Target sequence, the archaeal CRISPR system Cms protein Csm2: MDRRNIVEKIKKDLPDILAGDSKKLVEDAEDLGELLGKEKREGGTGMTTSQIRNIFSEVKKMEFDKYKIELLRPKLAYTAGRHREVLPLQEVLDEAIKEIDDDEGKFDRFKDFFEAIVAYHRKWGKD

Starting sequence of the 86-residue minibinder: DEYGFEDFTDEELEQIIKNFELVIEYAENGGDVNEDDLPDYMKSSAINFARMIKLGKGSERYEDLIELKNEYKDYLKAAKEYLKSR

Predicted structure:
Amino acid sequence: MDRRNIVEKIKKDLPDILAGDSKKLVEDAEDLGELLGKEKREGGTGMTTSQIRNIFSEVKKMEFDKYKIELLRPKLAYTAGRHREVLPLQEVLDEAIKEIDDDEGKFDRFKDFFEAIVAYHRKWGKD
Amino acid sequence: DEYGFEDFTDEELEQIIKNFELVIEYAENGGDVNEDDLPDYMKSSAINFARMIKLGKGSERYEDLIELKNEYKDYLKAAKEYLKSR
Repeated sequence: MDRRNIVEKIKKDLPDILAGDSKKLVEDAEDLGELLGKEKREGGTGMTTSQIRNIFSEVKKMEFDKYKIELLRPKLAYTAGRHREVLPLQEVLDEAIKEIDDDEGKFDRFKDFFEAIVAYHRKWGKD
Repeated sequence: DEYGFEDFTDEELEQIIKNFELVIEYAENGGDVNEDDLPDYMKSSAINFARMIKLGKGSERYEDLIELKNEYKDYLKAAKEYLKSR
């Protein structure tokens, strides 16, 4: 499945993922983690383990705070604007943040989703 | 260097500079600029960022917004200096 198709499928699944569909959460996190972690010649973007962990460490510690969650969007755009390998992650997370809105349960599942992406990325990613 | 400018062609870095200039202009002018000039992945977040700065002025969270704006500016300044030195 090419990069564009993977990202578009995941974006369509986000409402279900954030509403608690654990099967879609795991399947889509595996697909995105593979896309991000694989090297460019293998069809991935080559995002390193350090890159994804640095972003996740900030998110992992966040409490539900609509303002700080919204601030993630320009922060992610800053990172992706300088590191093209981050773009698929930025696209998916930006759409996921819009889906959270003011729903704490969706924020909790957003963090679960991101954690799963990081876990699956470890299978492929270099550092 | 820590920004990795050598990983880009001059044309790529010039495009990043233009994108960041627009984001900063949106943030400073409160969204008065044409967002159609930004690439899609930045457009929605840039509009949101400008809105947050406009509405957040005077709040305790404003420092976080300004810190992020300064990160964009610092990168932009360094990128311009890199291209100039070549």

The site was a mostly helical stretch of the target from D65 to K98. It presented aromatic and nonpolar residues (Y67, L71, P74, Y78, L87), small ones (A77, A80, G81) and charged ones, including R73, K75, R82 and R84. All structures and binding outcomes described here were computed rather than measured. Mutations refer to the binder, and each mutant was compared with the working design, the best sequence up to that point.

## Mutant 1

I16->Y replaced a helix 1 residue that grazed target G81. As a result, much predicted affinity was lost, and no reliable pose emerged. The ring may have been too bulky so near the target backbone.

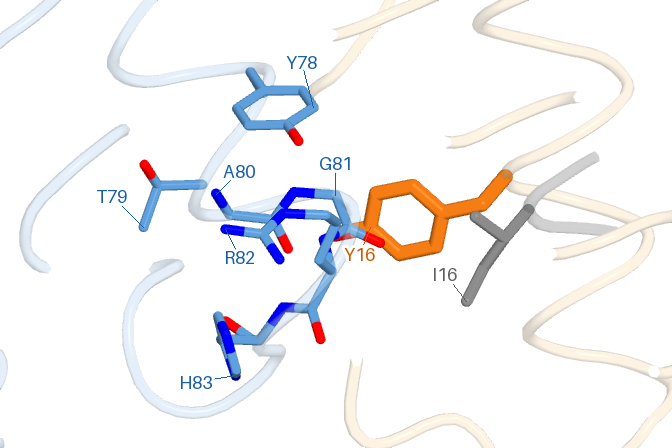
I16->Y overlaid on the earlier pose near target G81 and R82, with the old side chain gray, the new one orange and target residues blue. Each close-up shows one of several predicted models, with close polar atoms joined by dashes; the text follows the consensus of the predictions, so the two can differ.

## Mutant 2

S45->V and M52->K changed helix 2 residues lying against target R73 and Y67/E70/L71, respectively. In helix 3, R61->K altered a salt bridge partner of target D65, and Y72->F removed a hydroxyl bonded to the target backbone. When these were introduced, predicted binding was greatly weakened. No dependable pose was found; a charge on a nonpolar patch and the missing hydroxyl were both plausible causes.

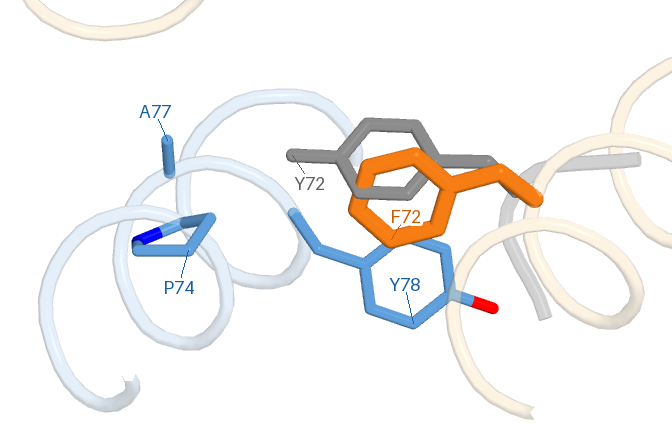
Y72->F overlaid on the earlier pose beside target P74, A77 and Y78.

## Mutant 3

E12->R (helix 1) and R61->Y replaced residues salt-bridged to target R84 and D65, respectively. With both in the binder, predicted affinity rose, and this became the working design. R12 hydrogen-bonded to the backbone of target G81 and lay against R84 despite their like charges. Y61 hydrogen-bonded to target D65 and rested on Y67 and K68. Together, these contacts apparently outweighed the salt bridges.

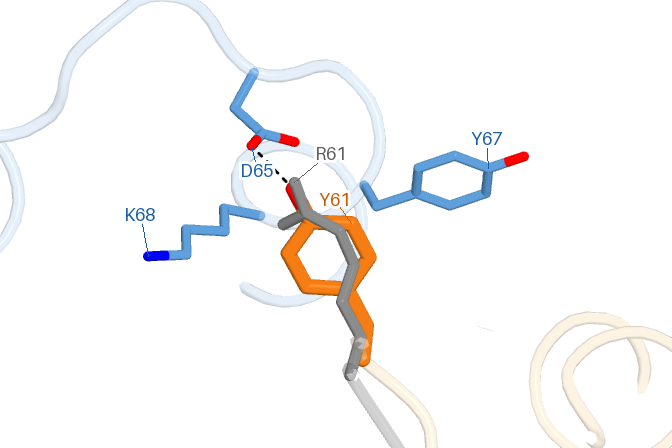
R61->Y with target D65, Y67 and K68.

## Mutant 4

R12->E removed the arginine bonded to target G81, and I16->Y enlarged a residue skimming target G81 and R82. This mutant was predicted to bind far worse and gave no reliable pose. Mutant 1 suggested that the tyrosine alone could account for this.

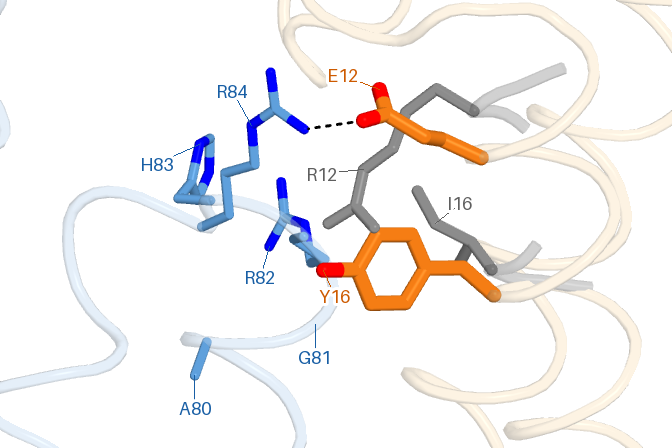
R12->E and I16->Y near target G81, R82 and R84.

## Mutant 5

G56->H added a side chain at a helix 2 position with no persistent target contact. As a result, predicted affinity was gained, and the mutation was kept. H56 lay against target Y67, and this ring contact probably outweighed contacts lost by binder Y41 and N48.

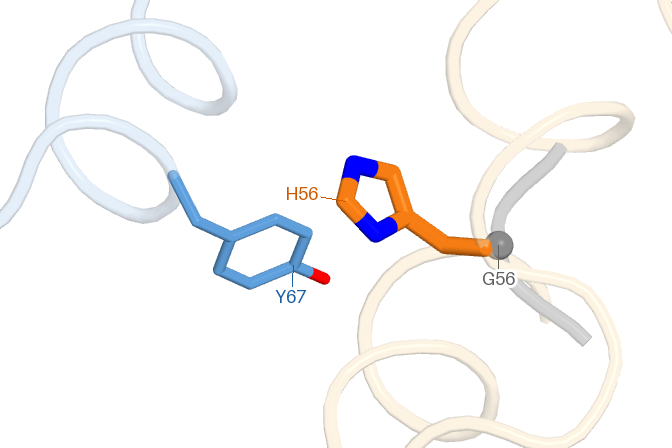
G56->H beside target Y67.

## Mutant 6

N48->L changed a helix 2 residue resting on target R73, while E25->K, L55->D and Y62->E lay outside the interface. On their introduction, modelled binding improved, and all four were carried forward. L48 stayed on target R73, and binder Y41 gained contact with target A80, G81 and Q90. Leucine may suit the arginine's aliphatic stem, but its contribution was not isolated.

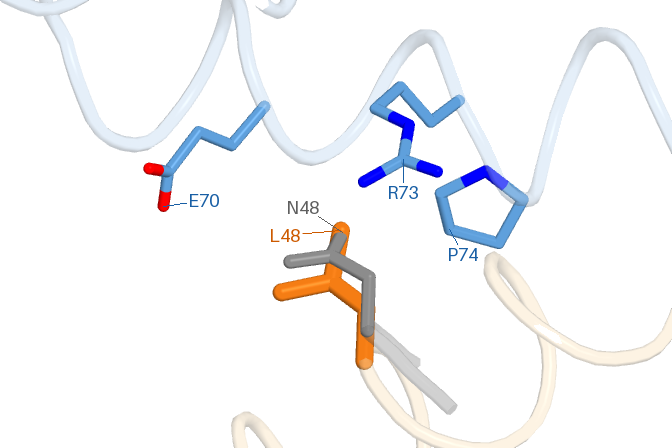
N48->L with target E70, R73 and P74.

## Mutant 7

F8->R (loop), R12->M and F20->V (helix 1) changed residues that together covered target Y78, G81, R82 and R84, while L48->V shortened a partner of target R73. With these in the binder, predicted affinity fell sharply. The pose shifted. R8 hydrogen-bonded to target R82 and H83, and V48 touched R73 and A77, but M12 and V20 disengaged, probably loosening helix 1.

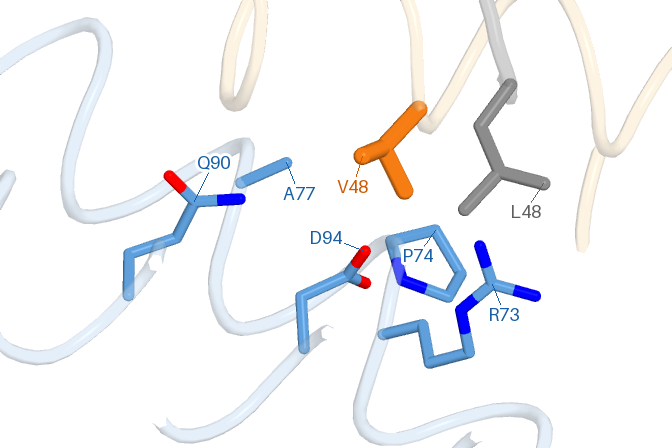
L48->V near target R73 and A77, with the old binder overlaid on the new pose.

## Mutant 8

F20->H and F49->L (helix 2) replaced rings on target Y78/G81/R82 and P74, respectively; Y3->R (loop) and E71->D (helix 3) altered neighbours of target Y78. This mutant was predicted to bind far worse. D71 still engaged target Y78, but H20 made only glancing contact, and R3 and L49 none that persisted. Lost aromatic packing was a likely cause.

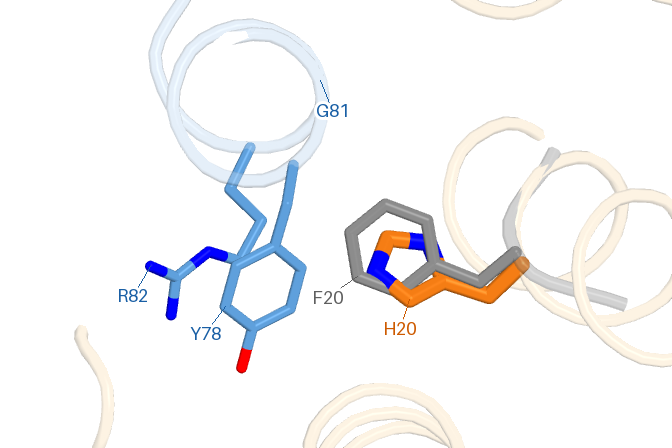
F20->H with target Y78, G81 and R82.

## Mutant 9

I53->L changed a helix 2 residue with no stable target contact. Predicted affinity was essentially neither gained nor lost. L53 also stayed off the target, consistent with a conservative exchange outside the interface.

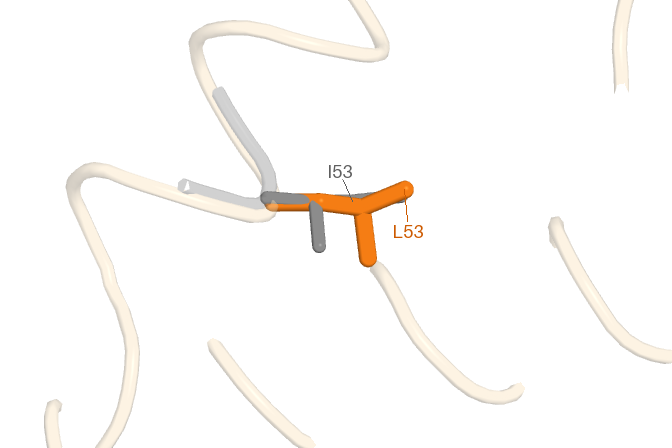
I53->L, with no target residue near enough to show.

## Mutant 10

L65->R, L68->H, Y72->R and Y75->P altered the helix 3 face covering target Y67, P74, K75, Y78 and R82. When they entered the working design, predicted binding was severely weakened, with no credible pose. Added positive charge near a basic surface, lost packing and a helix-breaking proline could each have contributed.

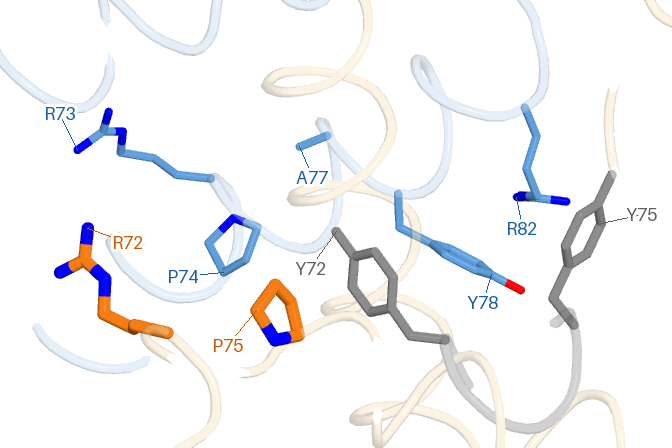
Y72->R and Y75->P overlaid on the earlier pose near target P74, Y78 and R82.

## Mutant 11

Y41->D removed a helix 2 ring touching target A80, G81, L87 and Q90. With it in the binder, predicted affinity held. D41 touched only target L87, but binder D64 gained a salt bridge to target K68 and contact with L71, possibly compensating.

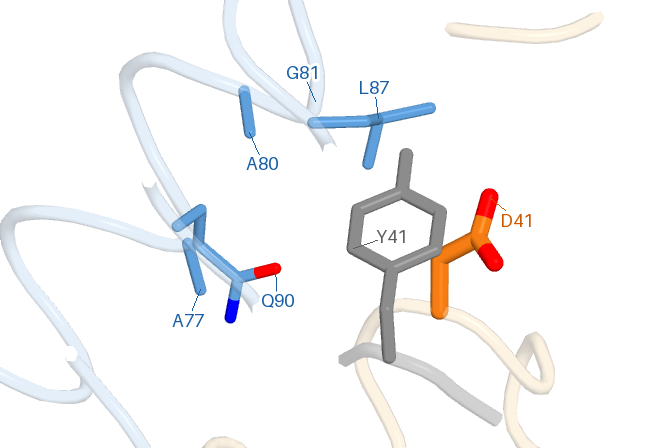
Y41->D with target A80, G81, L87 and Q90.

## Mutant 12

Y61->F removed the hydroxyl bonded to target D65. This mutant was predicted to bind about as well as the working design. F61 retained packing and a backbone hydrogen bond with target Y67, suggesting that the ring mattered more than its hydroxyl.

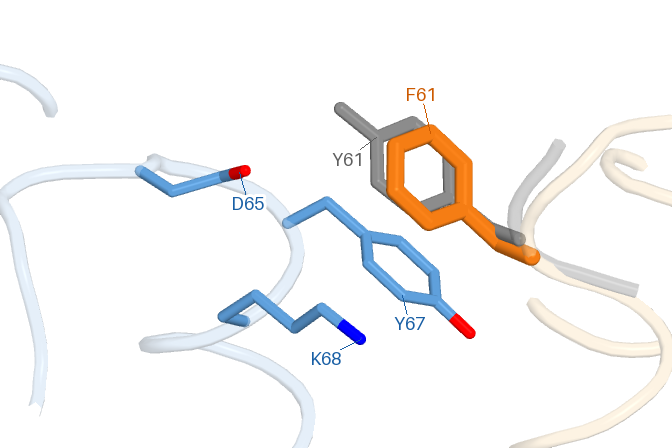
Y61->F with target D65, Y67 and K68.

## Mutant 13

R12->E replaced the partner of target G81 and R84, and S45->G removed a side chain resting on target R73. As a result, predicted affinity was lost. E12 restored the salt bridge to target R84, while G45 only brushed P74. Loss of the bond to target G81, or glycine's flexibility within a helix, may have been responsible.

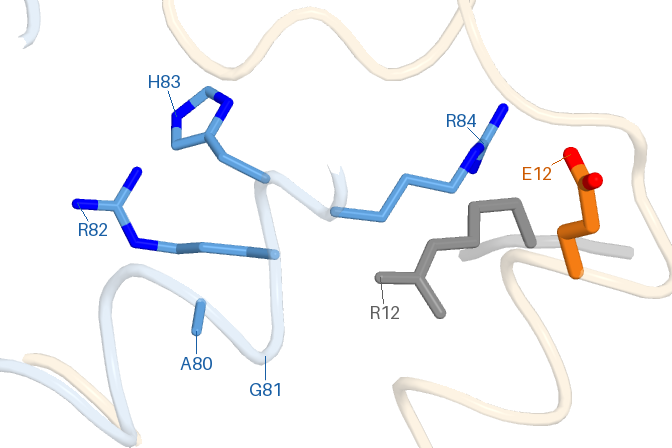
R12->E near target G81 and R84.

## Mutant 14

F49->A and Y72->R replaced rings engaging target P74 and Y78, while Y3->F and D64->Q changed residues with only marginal contacts. When these were introduced, modelled binding was greatly weakened. Q64 reached target L71, but F3 and A49 made no lasting contact, and R72 lay on target Y78 without the tyrosine's hydrogen bonds. Disruption around target P74 probably dominated.

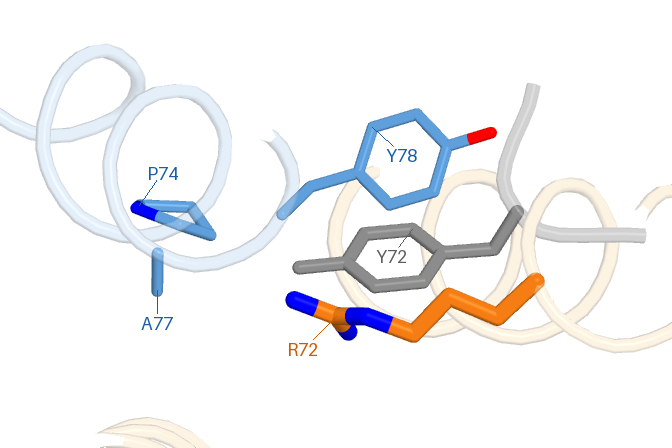
Y72->R with target P74, A77 and Y78.

## Mutant 15

Y41->W enlarged the ring by target L87 and Q90, M52->Q and H56->Y changed partners of target Y67, and L68->F enlarged a residue on target P74 and K75. With these in the binder, predicted affinity fell. W41 and F68 additionally reached target A77 and Y78, respectively, and Y56 kept its contact. However, Q52 barely met the target and binder Y61 lost its hydrogen bonds, which may have outweighed the gains.

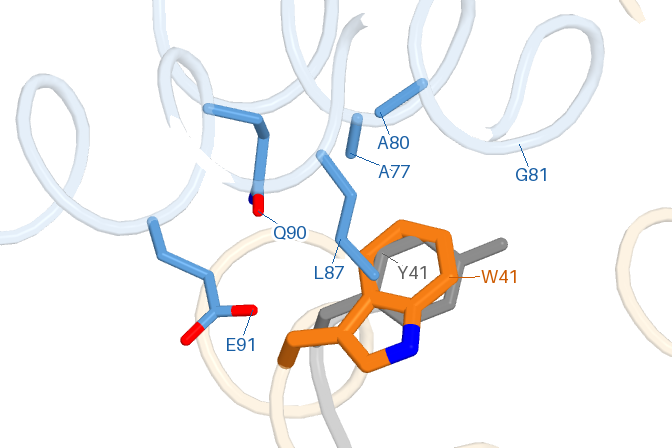
Y41->W with target A77, A80, G81, L87 and Q90.

## Mutant 16

F20->M and Y61->Q removed rings from target Y78 and Y67, respectively, while L48->F and L68->F added rings by target R73 and P74/K75. This mutant was predicted to bind far worse. Without a trustworthy pose, lost packing could not be distinguished from crowding.

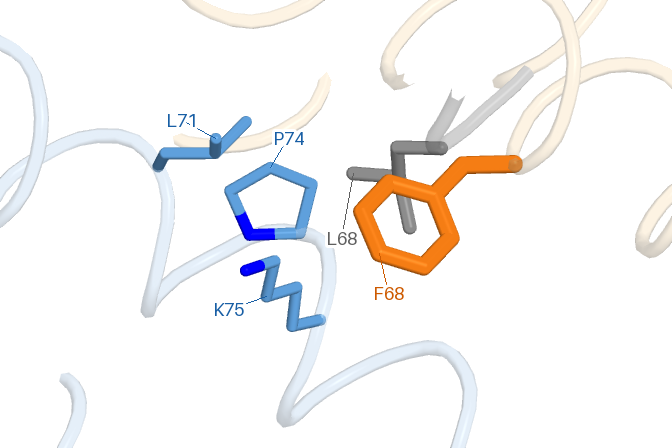
L68->F near target L71, P74 and K75.

## Mutant 17

S45->V and Y61->K changed partners of target R73 and D65/Y67/K68, respectively; D64->F altered a peripheral contact, and Y72->F removed the hydroxyl bonded to the target backbone. As a result, much predicted affinity was lost, and no pose was reliable. Mutant 2 shared V45, K61 and F72, casting suspicion on that group without singling out a member.

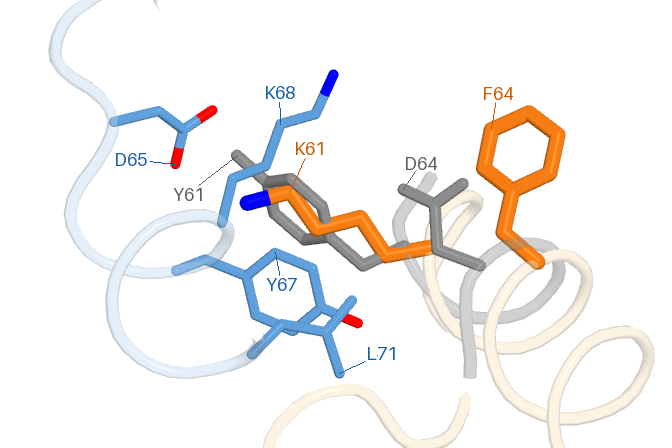
Y61->K and D64->F overlaid on the earlier pose near target D65, Y67, K68 and L71.

## Mutant 18

Y72->G removed the side chain that lay on target Y78 and hydrogen-bonded to the backbone of P74 and Y78. When it was introduced, predicted binding was greatly weakened. G72 scarcely reached target Y78, and binder E71 and Y75 also lost their contact with it. The tyrosine appeared to anchor helix 3, although glycine may also have destabilized the helix.

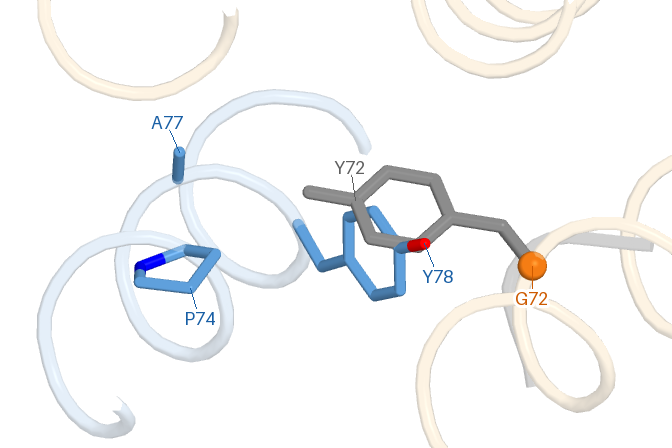
Y72->G with target P74, A77 and Y78.

## Final design and target preferences

The best design overall was mutant 6: DEYGFEDFTDERLEQIIKNFELVIKYAENGGDVNEDDLPDYMKSSAILFARMIKDHKGSEYEEDLIELKNEYKDYLKAAKEYLKSR

It carried E12->R, E25->K, N48->L, L55->D, G56->H, R61->Y and Y62->E. It was predicted to bind far better than the starting design, with a confidently modelled interface.

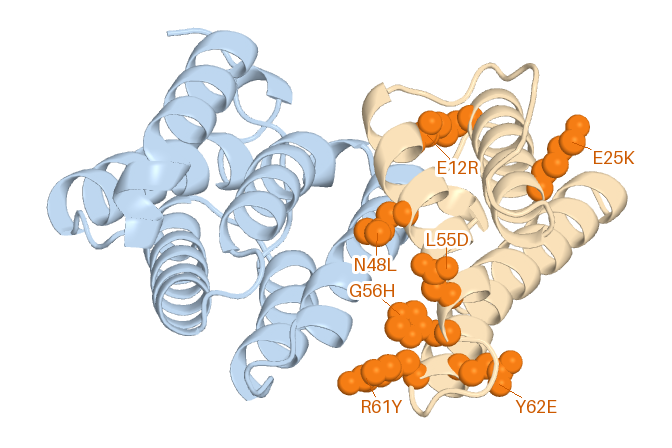
The final complex, with the target pale blue, the binder pale orange and side chains differing from the start as orange spheres.

The predictions favored aromatic coverage of the target helix from P74 to R82. Binder Y72, offering both a ring and hydrogen bonds to the target backbone, had the most direct support; F20 and F49 were implicated only through combined mutations. Around target Y67, the predictions favored histidine over glycine at binder position 56 and either tyrosine or phenylalanine at 61, alongside nonpolar M52 and L65. Binder R12 and L48 belonged to favorable combinations, whereas position 41 tolerated aspartate and 53 tolerated leucine.

The predictions argued against tyrosine at binder position 16 and glycine at 72, and against combinations that stripped the central rings or placed charged or polar side chains on the target's nonpolar patches. Overall, they favored well-fitted rings and hydrogen bonds to the target backbone over simply adding bulk or pairing opposite charges.